# Reading nanobody changes against a Virulence factor domain-containing protein

The target is a bacterial Virulence factor domain-containing protein.

Target sequence: MATYKILYWQEVPSQIKADDGVDEITLPMPPRFMERIDLLAAKRKLQHADEYLAQWKWSEEEEREGSAEDVAEAVKAELESQAEW

Starting nanobody, numbered straight along the chain: QVQLVESGGGLVQTGDSLRLSCAASGRTSLLKSMGWFRQAPGKERELVAAISWIDGSTYYADFAKGRFTISRDNAKNMLYLRMSSLKPEDTAVYYCAAGHVPGLYDDRDMYAYWGQGTQVTVSS

Folding the sequences together gives this model.
Amino acid sequence: MATYKILYWQEVPSQIKADDGVDEITLPMPPRFMERIDLLAAKRKLQHADEYLAQWKWSEEEEREGSAEDVAEAVKAELESQAEW
Amino acid sequence: QVQLVESGGGLVQTGDSLRLSCAASGRTSLLKSMGWFRQAPGKERELVAAISWIDGSTYYADFAKGRFTISRDNAKNMLYLRMSSLKPEDTAVYYCAAGHVPGLYDDRDMYAYWGQGTQVTVSS
């Protein structure tokens, strides 16, 4: 059993944090996700420090069977498959 | 992605100075913040200092103020921590960390990339 949460900038995920009580895993999304965040911040005029920072939010923690590493990789793959860009 | 490699740790005596280095490689152009954390045996990993990649602003934990200096060399993708007036309580594994969020956070969860750590031991 692992718990996990996802760090978002608005709708775009940037990293996953997973914890199974033995290991803690931080797994970043592929670089194109940060590139997308930078693009959207410019398009939506949210590049100023306070406005930009306000968009970063953790999801609610969820549980999933598996090790922290296996859960983080699975969540990463799911998020990659859901990206429409 | 991004790899971080620390160096410069070692055994020193109380009152000594030491400079830690962190080499960043990979897709470093997307980094917005970097910092140093430390972890002593039996304790949680705690922020030492952080630097914003956007405006160069810095943050220091209370124990580091006046003794430690964080700096970055953008051309070399290097992060440094100069530690002076070292004390036995500074003994820890020191980790380089980096992230995509430009805020100066003491929350380790905000940092996406971590080095393997370098041991600093300060004898009395």

Structures and binding effects here are all computed from models; no experiment has tested them.

## M110Q

Met110 sits in CDR3, the nanobody's third binding loop. What happens when this greasy side chain becomes Gln, similar in length but polar?

Prediction: the design is expected to be a much weaker binder, so the parent stays. In the parent, Met110 rests against the target's Leu7 and Trp58. With Gln110 the model finds no placement it can trust, so no new contacts can be read. A likely reason is that a polar amide suits these nonpolar neighbors poorly.

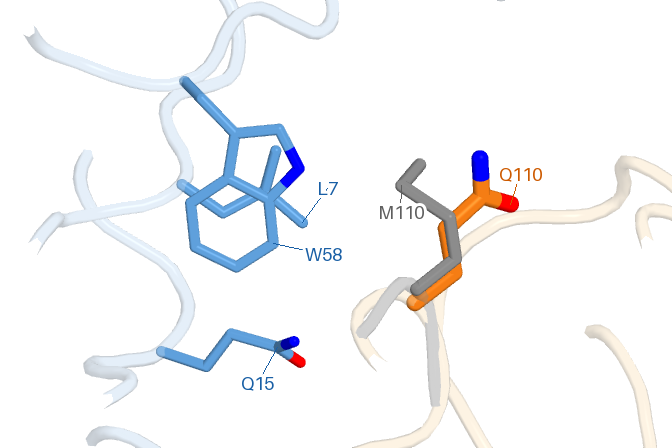
Close-up of M110Q with the old side chain gray, the new one orange and target residues Leu7, Gln15 and Trp58 blue. Throughout, dashed lines are the polar contacts of just the one model drawn; the text follows the consensus of the predictions, so the two can differ.

## D109L

Next door in CDR3 is Asp109. What if its negative charge is swapped for the plain hydrocarbon of Leu?

Prediction: a much weaker binder is expected, and the parent is kept. Asp109 forms salt bridges with the target's Lys5 and Lys17, lies against Lys17 and Trp58, and makes a backbone hydrogen bond to Gln15. The Leu109 model gives no reliable pose. Leu cannot pair with the two lysines, which probably accounts for much of the loss.

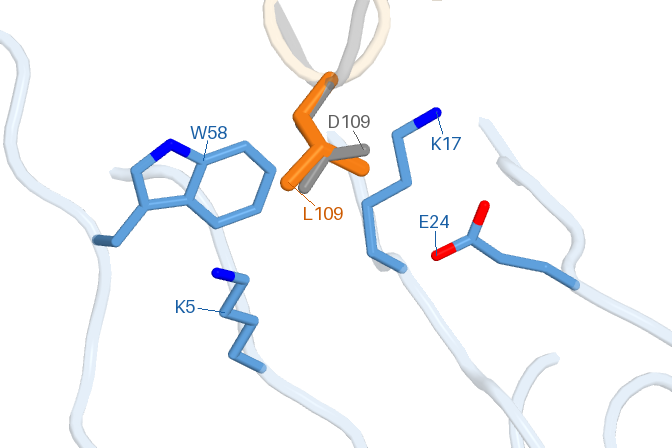
Close-up of D109L beside target residues Lys5, Lys17, Glu24 and Trp58.

## S33A

Ser33 lies in CDR1, the first binding loop. Does trimming its hydroxyl to give Ala matter?

Prediction: yes; the design is expected to be a stronger binder and becomes the new parent. Neither Ser33 nor Ala33 has a steady contact with the target, so the contacts do not explain the gain. An effect within the nanobody itself is possible, but nothing here shows one.

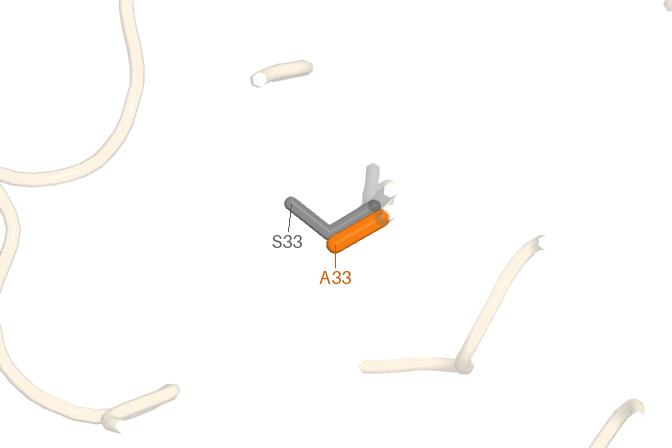
Close-up of S33A, with no target residue near enough to be drawn.

## V101I

Val101 is in CDR3. Ile has the same character and one more carbon. Is the extra bulk welcome?

Prediction: this design is expected to be a much weaker binder, and the parent remains. Val101 touches the target's Trp56; Ile101 keeps that contact and adds Leu7. Nearby, His100 gains Ser14 and Gln15, and Ala112 gains Pro28, while Leu30 loses Met34 and Glu35. With contacts both won and lost, the list does not clearly explain so large a drop.

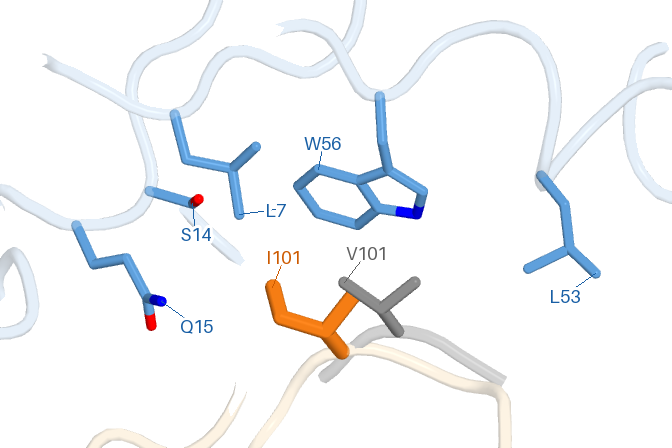
Close-up of V101I with target residues Leu7, Ser14, Gln15, Leu53 and Trp56.

## L30F and D109S

Two loops change together: Leu30 in CDR1 becomes the larger, aromatic Phe, and Asp109 in CDR3 becomes small, uncharged Ser. How does the pair fare?

Prediction: the pair is expected to make a much weaker binder, so the parent stays. Leu30 touches the target's Pro31, Met34 and Glu35; Phe30 loses Pro31. Ser109 keeps the backbone hydrogen bond to Gln15 and contact with Lys17, but loses Trp58 and both salt bridges. The missing charge is a plausible cause, though the two changes cannot be separated.

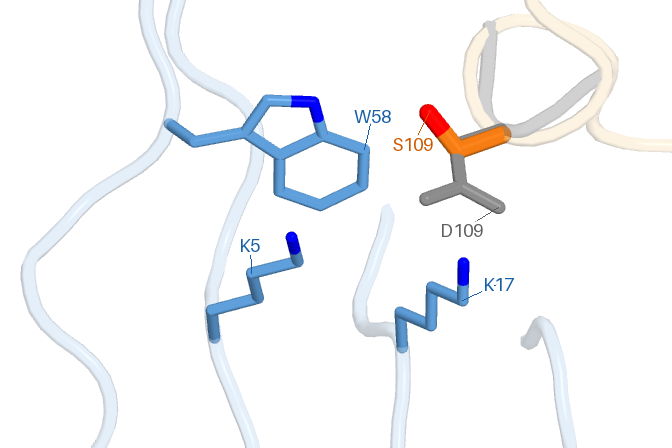
Close-up of D109S beside target residues Lys5, Lys17 and Trp58.

## L30R and G103S

Now Leu30 becomes long, positively charged Arg, while Gly103 in CDR3 gains a small polar side chain as Ser. Can the loops accommodate both?

Prediction: a much weaker binder is expected, and the parent is retained. Leu30 sits against the target's Pro31, Met34 and Glu35, whereas Gly103 only grazes Leu53. The changed complex has no dependable pose. Arg may fit the nonpolar part of Leu30's surroundings badly, but the share owed to each change is unknown.

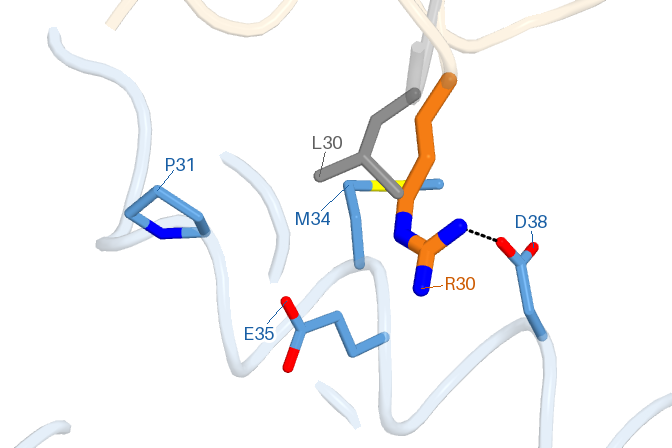
Close-up of L30R with target residues Pro31, Met34, Glu35 and Asp38.

## L30G

What does position 30 contribute if Gly removes its side chain altogether?

Prediction: the design is expected to be a much weaker binder, leaving the parent in place. Leu30's contacts with the target's Pro31, Met34 and Glu35 shrink to a faint touch on Met34. Since this is the only change, the result suggests that the Leu side chain itself matters, probably through the nonpolar surface it covers.

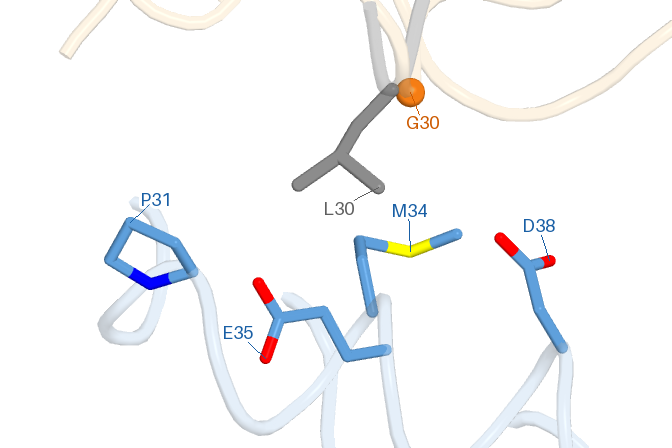
Close-up of L30G beside target residues Pro31, Met34, Glu35 and Asp38.

## W53L and H100F

Trp53 in CDR2, the second binding loop, becomes the smaller Leu, while His100 in CDR3 becomes Phe, aromatic but nonpolar. What is the combined effect?

Prediction: this design is expected to be a stronger binder and is carried forward as the parent. Position 53 has no steady target contact before or after. His100 touches the target's Met34 and Trp56; Phe100 keeps both and adds Ser14 and Pro28, while Leu30 loses Glu35. Phe's nonpolar ring may suit this surface better, but W53L could also contribute.

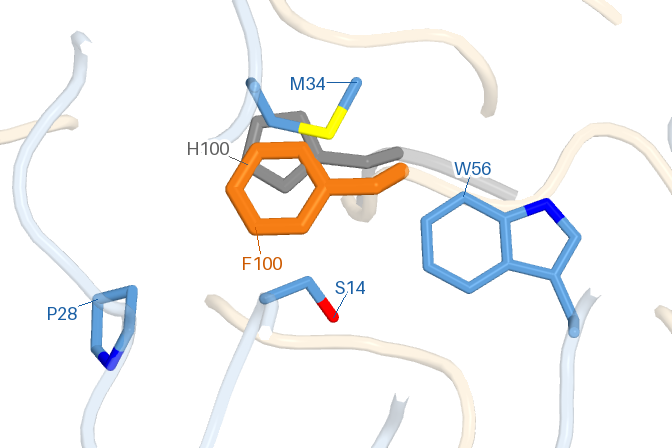
Close-up of H100F with target residues Ser14, Pro28, Met34 and Trp56.

## A112V

Ala112 is near the end of CDR3. Does the bulkier Val improve on it?

Prediction: the design is expected to bind about as well as the parent, which is kept. Ala112 only skims the target's Gln15, Thr26 and Pro28, while Val112 presses more fully against all three. The larger side chain makes more contact, yet that brings no clear predicted benefit here.

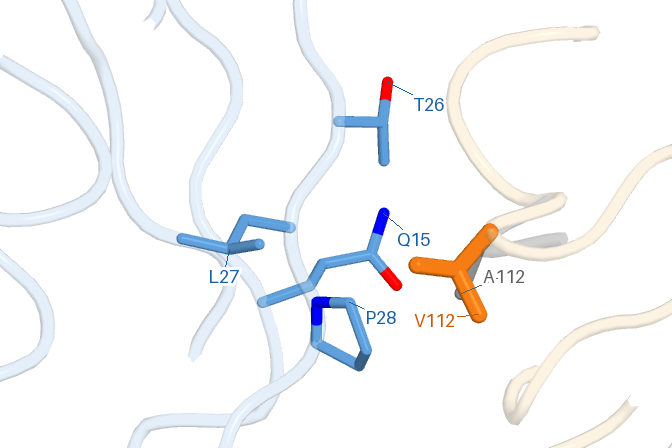
Close-up of A112V beside target residues Gln15, Thr26, Leu27 and Pro28.

## R108Y and M110I

In CDR3, Arg108 gives up its positive charge for Tyr's aromatic ring, and Met110 becomes Ile, another nonpolar residue. Does the loop notice?

Prediction: little difference is expected in binding, and the parent stays. Arg108 brushes the target's Glu24; Tyr108 brushes Glu24 and Lys17. Met110 gives up Leu7 and Trp58, but Ile110 makes a backbone hydrogen bond to Gln15 as Asp109 loses its own. Leu30 also regains Glu35. These gains and losses may offset one another.

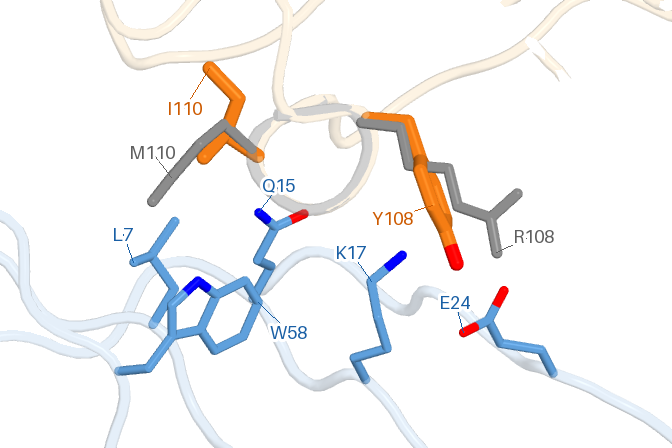
Close-up of M110I and R108Y with target residues Leu7, Gln15, Lys17, Glu24 and Trp58.

## L30H and P102L

Leu30 becomes the polar ring of His, and Pro102 in CDR3 becomes the more flexible Leu. Which way does binding move?

Prediction: toward a much weaker expected binder, so the parent remains. Leu30 lies on the target's Pro31 and Met34, and Pro102 on Tyr52. No trustworthy pose emerges with both changes. His is more polar than Leu, a possible mismatch with Pro31 and Met34, but P102L may be equally to blame.

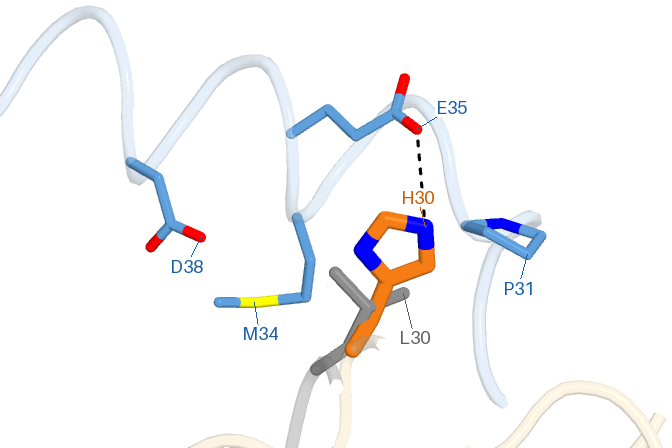
Close-up of L30H beside target residues Pro31, Met34, Glu35 and Asp38.

## L104F

Leu104 is in the middle of CDR3. What does an aromatic ring do in its place?

Prediction: the design is expected to be a stronger binder and becomes the parent. Leu104 has no steady target contact, whereas Phe104 reaches the target's Leu53. Pro102 also gains Leu53 and Leu30 regains Glu35, while Phe100 loses Ser14 and Met110 loses Trp58. The larger nonpolar side chain meeting Leu53 is a reasonable explanation.

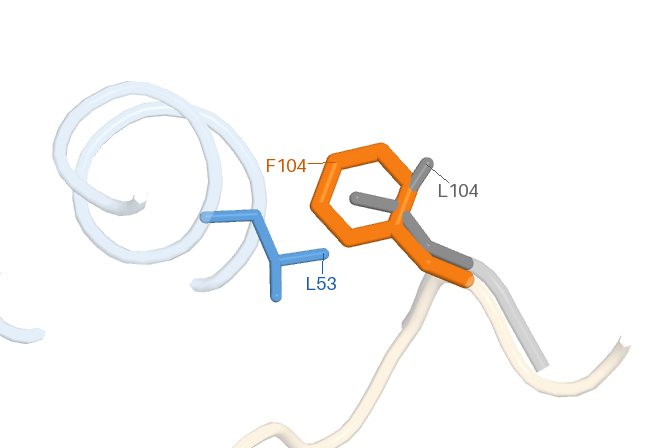
Close-up of L104F with target residue Leu53.

## D109N and Y113N

Asp109 becomes Asn, nearly the same shape but uncharged. Tyr113, at the end of CDR3, also becomes Asn, losing its ring. Is shape enough?

Prediction: a much weaker binder is expected, and the parent is kept. Asn109 retains the backbone hydrogen bond to the target's Gln15 and gains one to Lys17, but loses both salt bridges and Trp58. Asn113 scarcely meets Pro28, where Tyr113 rested, and Gln1 loses Met29 and Pro31. Lost charge and lost ring could both contribute.

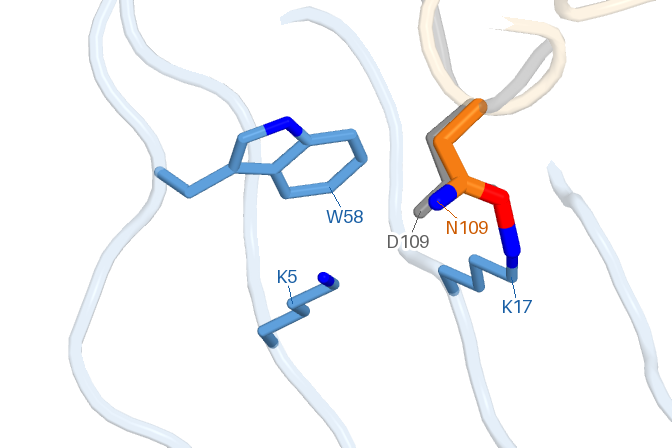
Close-up of D109N beside target residues Lys5, Lys17 and Trp58.

## S52N, G99S and A112V

Ser52 in CDR2 becomes the larger Asn, Gly99 in CDR3 becomes Ser, and Ala112 becomes Val. What do the three do together?

Prediction: they are expected to make a stronger binder, and the design becomes the parent. Positions 52 and 99 have no steady target contact before or after. Val112 fills in against the target's Gln15, Thr26 and Pro28. Met110 gains a backbone hydrogen bond to Gln15 as Asp109 loses one, and Phe100 loses Trp56. Since A112V alone made little difference in an earlier parent, the gain cannot be assigned to it.

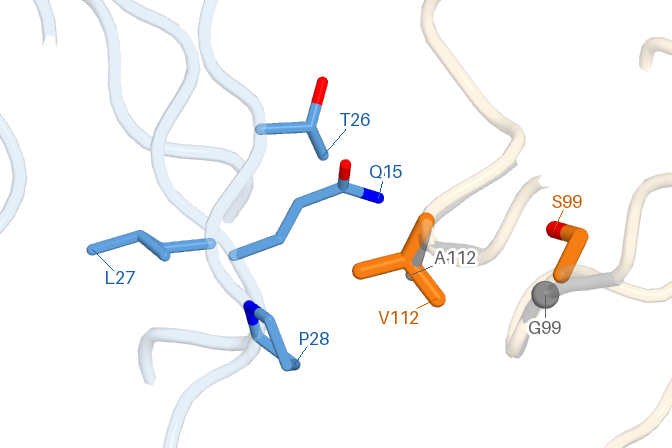
Close-up of A112V and G99S with target residues Gln15, Thr26, Leu27 and Pro28.

## L30V

Val is nonpolar like Leu, but one carbon shorter. Can it stand in at position 30?

Prediction: the design is expected to match the parent closely, and the parent stays. Val30 keeps the target's Pro31 and Met34 but loses Glu35. Meanwhile Lys32 gains Met34 and Phe100 gains Ser14. Val's similar nonpolar character probably preserves enough of the contact.

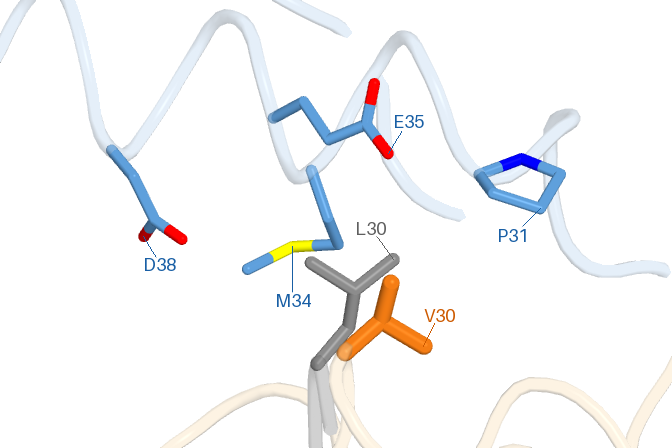
Close-up of L30V beside target residues Pro31, Met34, Glu35 and Asp38.

## D109W and V112Y

Two large aromatic side chains enter CDR3: Trp replaces Asp109, and Tyr replaces Val112. Is there room for them?

Prediction: the design is expected to be a much weaker binder, so the parent holds. Asp109 has a salt bridge with the target's Lys5 and contacts Lys17 and Trp58; Val112 touches Gln15, Thr26 and Pro28. The modelled pose is unreliable after the changes. Lost charge and added bulk are both plausible causes, and cannot be told apart.

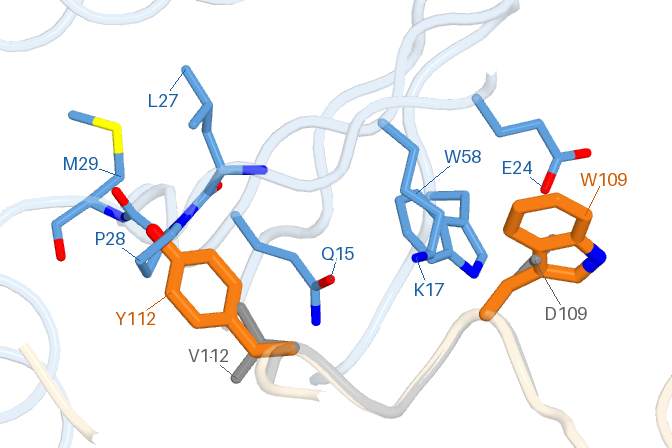
D109W and V112Y laid onto the earlier design's pose, near target residues that include Gln15, Lys17, Pro28 and Trp58.

## The final design

The best design is the one that added S52N, G99S and A112V, on top of S33A, W53L, H100F and L104F. It is expected to be a much stronger binder than the starting nanobody.

Final sequence: QVQLVESGGGLVQTGDSLRLSCAASGRTSLLKAMGWFRQAPGKERELVAAINLIDGSTYYADFAKGRFTISRDNAKNMLYLRMSSLKPEDTAVYYCAASFVPGFYDDRDMYVYWGQGTQVTVSS

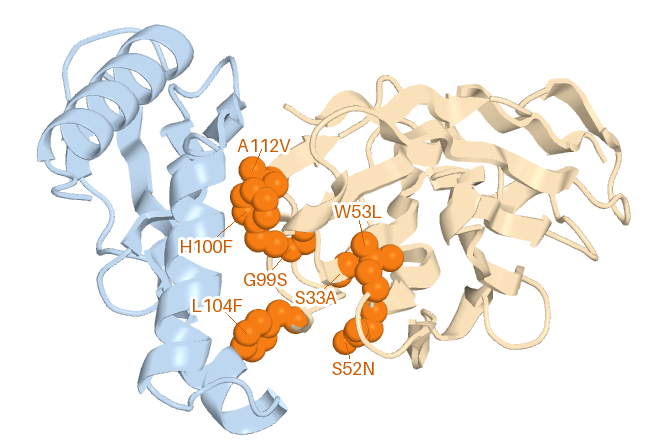
The whole final complex, target pale blue and nanobody pale orange, with side chains that differ from the start as orange spheres.

## What this target wants from a binder

The predictions favor a negative charge at position 109, facing the target's Lys5 and Lys17. Leu alone is much weaker there; Ser, Asn and Trp also fall, though each came with another change. Beside it, position 110 favors a nonpolar side chain: Gln fails alone, while Ile holds up alongside R108Y.

Position 30 favors a mid-sized nonpolar side chain against Pro31 and Met34. Leu and Val perform alike and Gly is much weaker; Phe, Arg and His look poor, but only in pairs. Phe is favored at 104, near Leu53, and perhaps at 100, near Pro28 and Met34. Val101 is best left alone, for reasons the contacts leave unclear. Val is acceptable at 112, while Tyr is doubtful.

Arg27 and Lys32 pair with the target's Glu35 and Asp38 in the final model; keeping those charges is sensible, though neither was varied. Finally, S33A shows that a predicted gain can come from a position without steady target contact.